# Mutating a minibinder against a DsrH/TusB sulfur relay protein

The target was a DsrH/TusB family sulfur relay protein from Kangiella, possibly a single domain of it.

Target sequence: MKTLYILNNPQLFNQCSSAMNEEDALLLIENAVLLSDQLEPRPNYFVLEEDLIARGLNNNLEWQTKNYEGFVQLTLDCDKSVSWL

Starting binder sequence: KLKALLAAVKPAFKFNKRGKKDVKALMKIIMLVILEYMEEFEDEEEVMEVFEELVEEVEKELDPEELPEFERFASRQRTILKYFFRRILRRRQ

Modelled complex:
Amino acid sequence: MKTLYILNNPQLFNQCSSAMNEEDALLLIENAVLLSDQLEPRPNYFVLEEDLIARGLNNNLEWQTKNYEGFVQLTLDCDKSVSWL
Amino acid sequence: KLKALLAAVKPAFKFNKRGKKDVKALMKIIMLVILEYMEEFEDEEEVMEVFEELVEEVEKELDPEELPEFERFASRQRTILKYFFRRILRRRQ
């Protein structure tokens, strides 16, 4: 079972990551996209491009990005979604 | 706007009729079509009404064995769609 974790609060990252299994996916949205400048990217970590642009962030650590289409695709490709909102 | 959204969706499920339908791809099309017009909806009830209408139209074209999986996708996507609309509302403030 593959779970998509949707995180909008950067302060909850440690709790969110500790609940994740290796096969799970993480999508940073809203203010949590700030973490893409602080944490090392991983193959299962994604950041919403629209929220990076809205905050003027350059994605200097080269996190994998998703737009709204990619967000929808992630929700469909995972067996369930957990909102860490 | 519902009429335009139905017109956008119908060619996709007509294409899929020739073989086993990819219900995940059909649900993706519904979500993306609604997202394209999301700014034009007045409230969440209108968005969900349009979603259910599009879901019903696709279901008319599905075989009985395809319905359970499609309905499972629809059930999961309702929450995601509500999130997208509430996000738009916050930007309007």

All structures and outcomes here were predicted, and none was measured.

## 1. Binder positions 73 and 83

With F to Y at position 73 and Y to F at position 83, both in helix 4, predicted affinity barely moved. Either ring at 73 rested on target L76. F83 kept its contacts with target I29 and F71 but lacked the hydroxyl that had hydrogen-bonded to E30. Binder R87 gained a salt bridge to E30, perhaps compensating. The starting design remained the current lead.

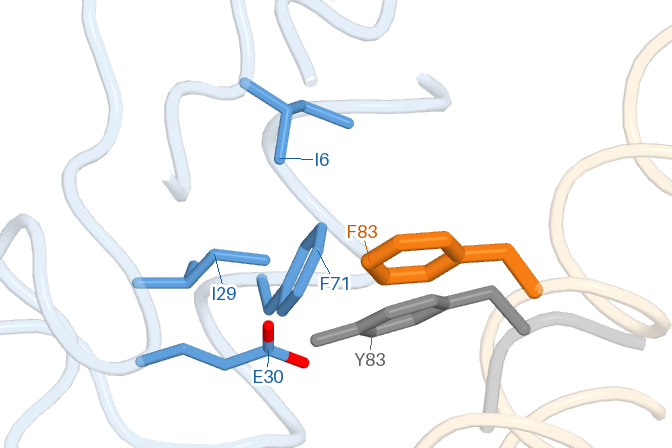
Y to F at position 83 near target I29, E30 and F71, with the old side chain gray, the new one orange and target residues blue. In every panel, a dashed line is a polar contact in that particular model; only those that persist from model to model count as bonds in the text.

## 2. Binder positions 31 and 84

Once M to L at position 31 (helix 2) and F to Y at position 84 (helix 4) were introduced, the binder was predicted to bind far more loosely. L31 still touched target V72, while Y84 kept Y68 and F71 but lost V72. A hydroxyl may be costly in this hydrophobic patch, though neither mutation was tested alone.

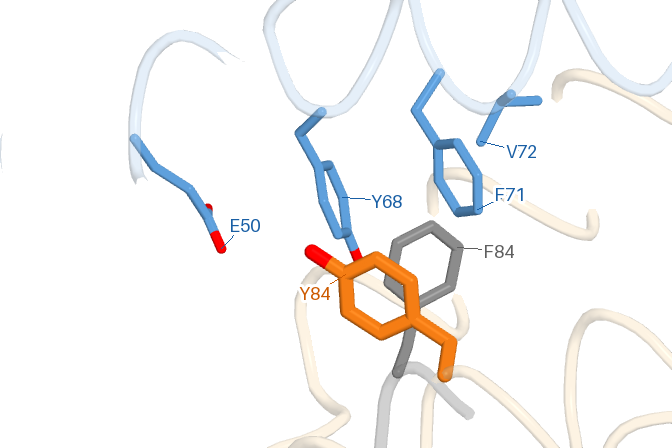
F to Y at position 84, with target Y68, F71 and V72.

## 3. Binder positions 32 and 77

Following L to N at position 32 and Q to D at position 77, computed affinity fell sharply. No reliable binding arrangement emerged. In the current lead, L32 lay against target E69 and V72, while Q77 hydrogen-bonded to T75 and touched L76. Short polar groups probably covered this surface poorly, and D added charge beside an acidic helix.

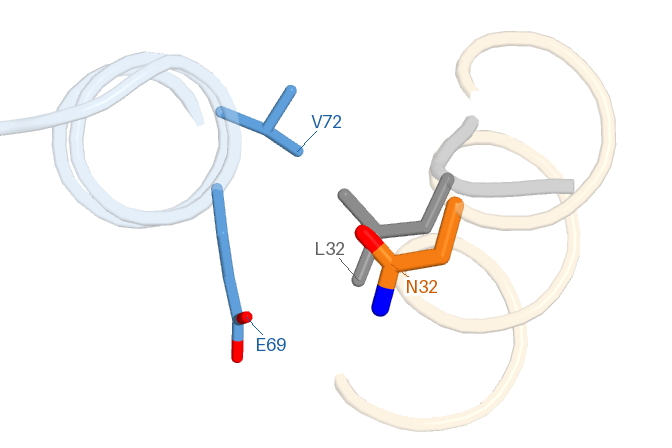
L to N at position 32, overlaid on the earlier pose beside target E69 and V72.

## 4. Binder positions 83 and 84

Y to F at position 83 with F to W at position 84 was essentially neutral for predicted binding. F83 retained only target I29. The larger W84 kept target Y68 and F71 and exchanged V72 for L48, while binder R87 and R91 gained salt bridges to target E30 and E50. Gains and losses apparently balanced, and the current lead was unchanged.

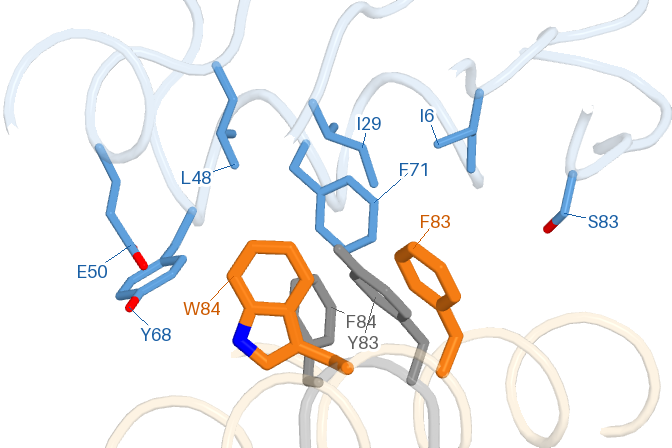
F to W at position 84 and Y to F at position 83, with target I29, L48, Y68 and F71.

## 5. Binder positions 73 and 76

Owing to F to N at position 73 and R to W at position 76, the modelled complex weakened. Unlike the ring it replaced, N73 had no lasting contact with target L76. W76 packed against and hydrogen-bonded to target S81, but gave up arginine's hydrogen bonds to the backbone of T75 and C78. Either loss could have contributed.

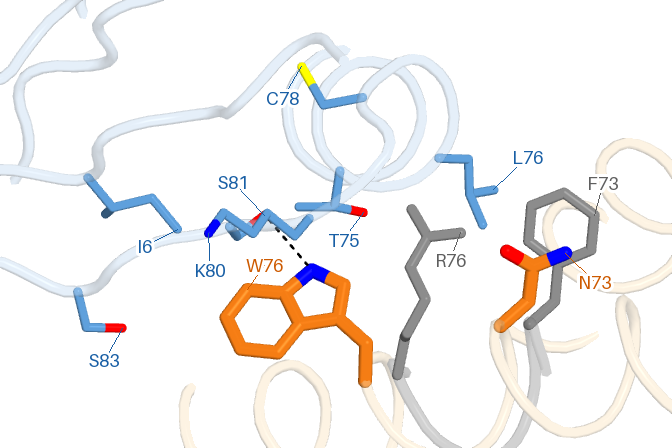
R to W at position 76 and F to N at position 73, with target T75, L76, C78 and S81.

## 6. Binder positions 28 and 80

The variant with K to Y at position 28 and I to L at position 80 was predicted to be the stronger binder. Y28, in helix 2, gave up lysine's salt bridge to target E69 and hydrogen bond to Q73, and lay across V72, Q73 and L76. In helix 4, L80 contacted target F71 and V72, whereas isoleucine had touched T75. Better hydrophobic coverage around V72 plausibly outweighed the lost polar bonds. This variant became the current lead, and both mutations were carried forward.

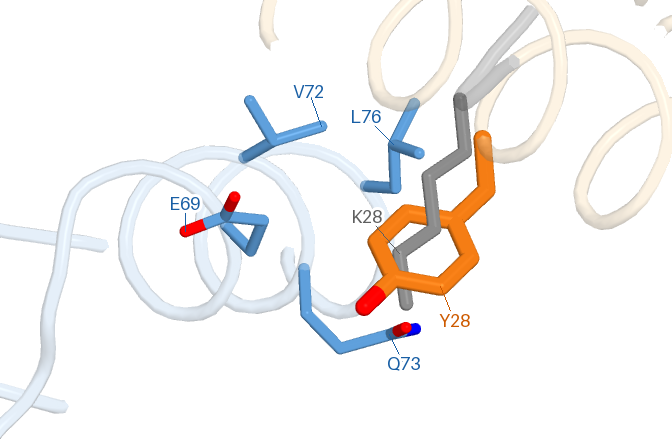
K to Y at position 28, with target E69, V72, Q73 and L76.

## 7. Binder positions 80 and 83

With L to V at position 80 and Y to Q at position 83, predicted affinity dropped steeply. V80 touched target T75 instead of F71 and V72, and Q83 hydrogen-bonded to target S83 instead of E30. Binder R87 and R90 gained salt bridges to E30, but these apparently could not offset the shorter hydrophobic side chain and missing ring.

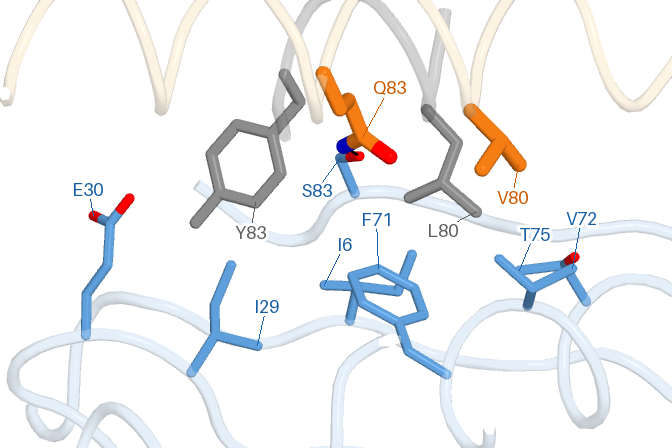
L to V at position 80 and Y to Q at position 83, with target E30, F71, V72, T75 and S83.

## 8. Binder positions 31 and 84

Once M to F at position 31 and F to L at position 84 were made, the binder was expected to hold the target more loosely. F31 maintained the contact with target V72, while L84 kept Y68 and F71 without reaching V72. The tolerated W84 had also lacked that contact, so the missing aromatic surface, or the bulkier residue 31, may have mattered more.

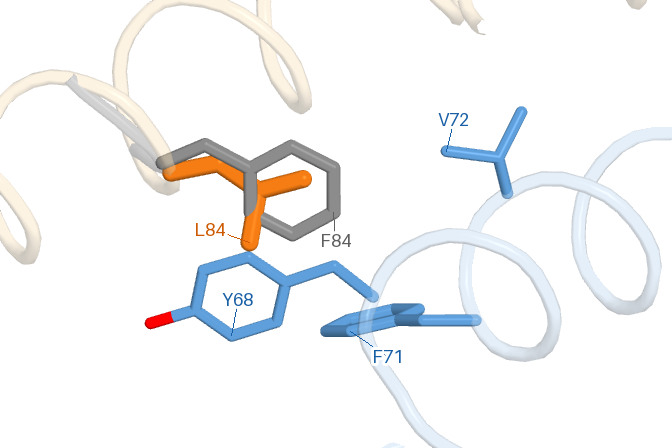
F to L at position 84, with target Y68, F71 and V72.

## 9. Binder positions 27 and 80

Following M to Y at position 27 and L to M at position 80, computed affinity decreased greatly. The variant had no dependable placement on the target. M27, in helix 2, had only grazed target L76, whereas L80 had sat against F71 and V72. Crowding by tyrosine or a poorer fit of flexible methionine were possible causes.

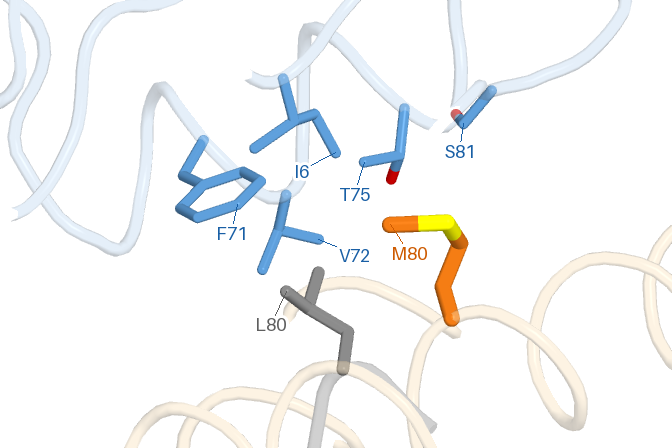
L to M at position 80, with target F71, V72 and T75.

## 10. Binder positions 27 and 87

M to I at position 27 with R to W at position 87 was a large loss for predicted binding. The complex could not be modelled with confidence. Residue 27 had been marginal to the interface, but R87 had formed a salt bridge with target D51 and both hydrogen-bonded to and packed against Y68. Uncharged tryptophan could not supply that salt bridge.

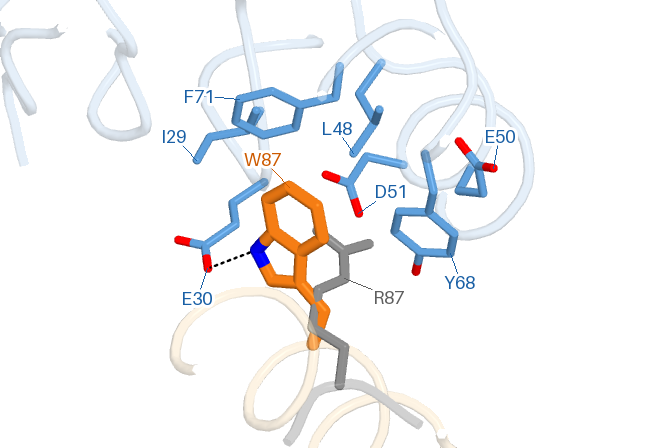
R to W at position 87, with target E50, D51 and Y68.

## 11. Binder positions 73 and 87

Owing to F to Y at position 73 and R to W at position 87, the modelled complex weakened greatly. Y73 still touched target L76. W87 spread over target I29, E30, Y68 and F71 but lost arginine's polar bonds, and binder Y83 lost its hydrogen bond to E30. Since Y73 had been tolerated in variant 1, W87 was the likelier cause, despite its broader packing.

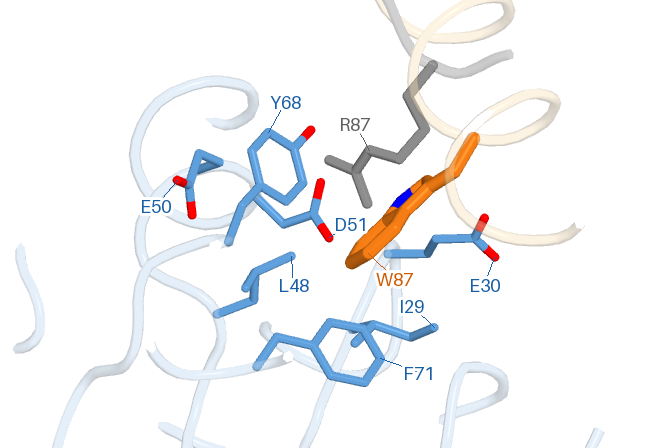
R to W at position 87, with target I29, E30, D51, Y68 and F71.

## 12. Binder positions 28 and 87

The variant with Y to N at position 28 and R to F at position 87 was predicted to be much the weaker binder. Its position on the target was uncertain. The mutations removed both the ring covering target V72, Q73 and L76 and the charge paired with D51, so their effects could not be separated.

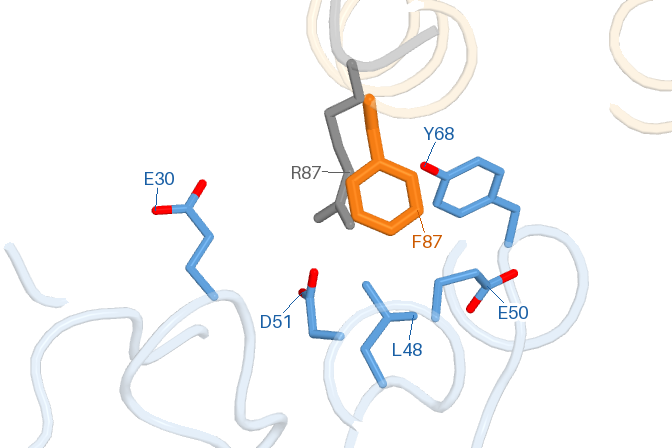
R to F at position 87, overlaid on the earlier pose near target D51 and Y68.

## 13. Binder positions 24 and 84

With K to L at position 24 and F to N at position 84, predicted affinity fell substantially. No convincing docked structure was obtained. K24, in helix 2, had touched target L76 and formed a salt bridge with D77, which leucine could not do. Small, polar asparagine was probably a poor substitute for the ring against target Y68, F71 and V72.

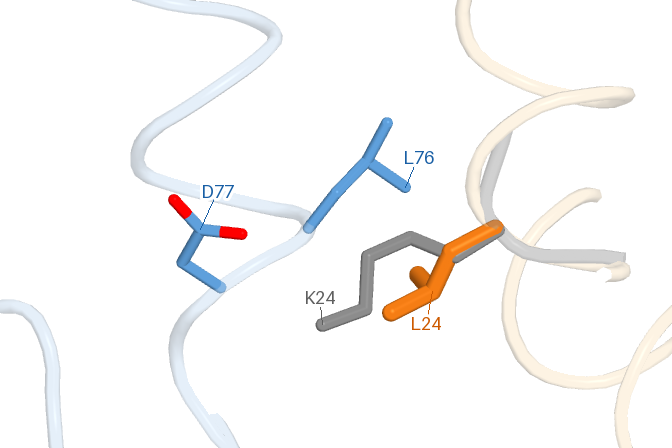
K to L at position 24, overlaid on the earlier pose beside target L76 and D77.

## 14. Binder positions 35 and 87

Once L to T at position 35 and R to N at position 87 were introduced, the binder was expected to bind far less tightly. Its contacts could not be assigned reliably. In the current lead, L35 in helix 2 and R87 in helix 4 both touched target Y68. Shortening both may have uncovered that ring, and asparagine offered no charge to target D51.

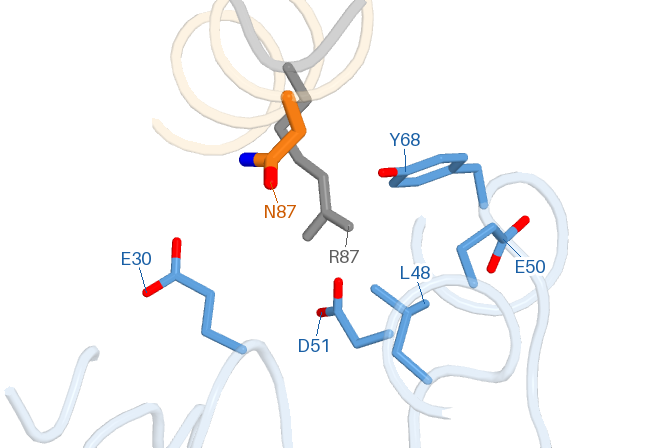
R to N at position 87, with target E50, D51 and Y68.

## 15. Binder positions 28 and 87

Following Y to E at position 28 and R to A at position 87, computed affinity declined sharply. E28 hydrogen-bonded to target Q73 and kept touching L76, but lost V72. A87 only brushed target Y68, and the salt bridge to D51 was gone. Both mutations also made the binder less positive, probably a disadvantage against this acidic surface.

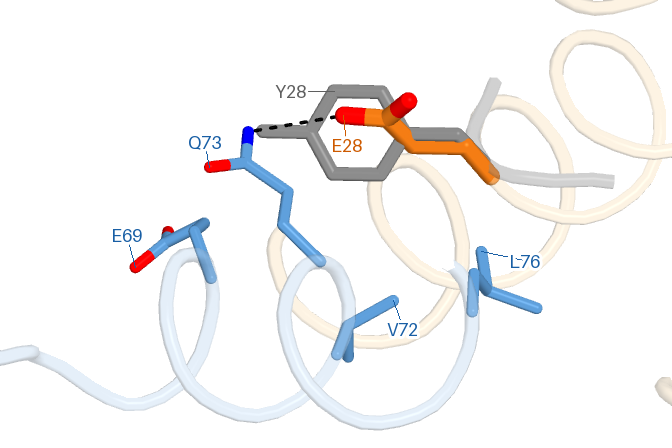
Y to E at position 28, with target E69, V72, Q73 and L76.

## 16. Binder positions 32 and 77

L to V at position 32 with Q to L at position 77 was a gain for predicted binding. V32 preserved the contact with target E69. L77 gave up glutamine's hydrogen bond to target T75 and nestled against V72, T75 and L76. Binder R76 added contacts with target K80 and S81, while binder K24 lost its salt bridge to D77. The added hydrophobic packing was a plausible explanation, although the mutations were not separated. Both were carried forward in the new current lead.

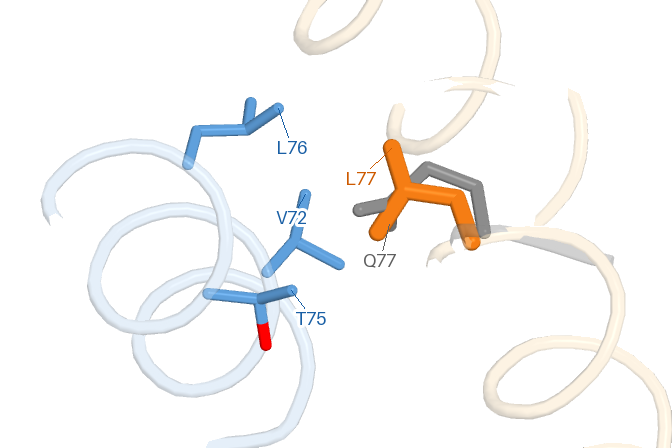
Q to L at position 77, with target V72, T75 and L76.

## 17. Binder positions 24 and 76

Owing to K to F at position 24 and R to H at position 76, the modelled complex weakened severely. No trustworthy pose was found. K24 had hydrogen-bonded to the backbone of target L76, and R76 to S81 and the backbone of T75 and C78. Phenylalanine has no side-chain donor, and histidine probably lacked arginine's reach.

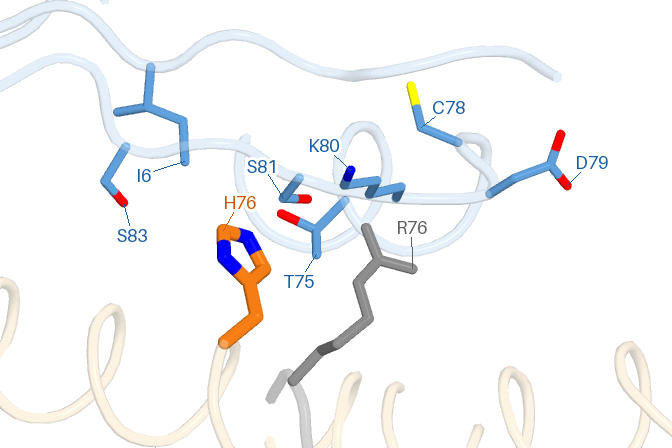
R to H at position 76, with target T75, C78, K80 and S81.

## The final design and the target's preferences

Variant 16 was the best overall, with a confidently modelled interface and much stronger predicted binding than the start. It carried K to Y at position 28, L to V at position 32, Q to L at position 77 and I to L at position 80.

Final binder sequence: KLKALLAAVKPAFKFNKRGKKDVKALMYIIMVVILEYMEEFEDEEEVMEVFEELVEEVEKELDPEELPEFERFASRLRTLLKYFFRRILRRRQ

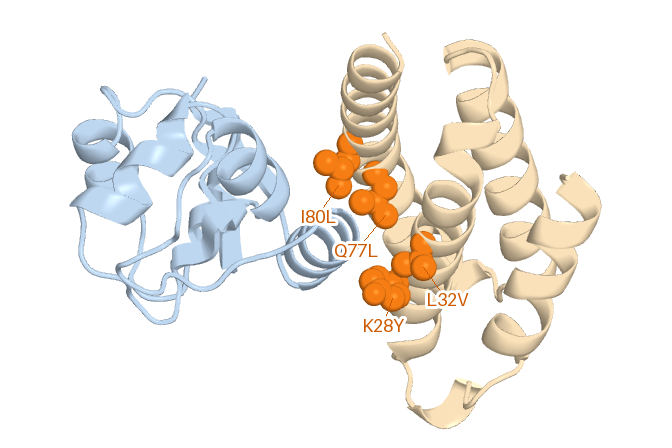
The final complex, with the target pale blue, the binder pale orange and side chains differing from the start as orange spheres.

Because mutations came in pairs, preferences at single positions were inferences. The predictions favored hydrophobic coverage of the target helix spanning Y68 to L76 by binder helices 2 and 4: Y at 28, L at 77 and 80, and F or possibly W at 84. Binder M31, V32, L35 and a ring at 73 supported this core.

At its edges, the predictions favored long, positive side chains on the binder: R87 for target D51 and Y68, and K24 and R76 for the backbone at the end of that target helix. Binder position 83 accepted Y or F. The predictions argued against short or acidic replacements in the core, and against trading those edge residues, especially R87, for aromatic bulk or small neutral groups.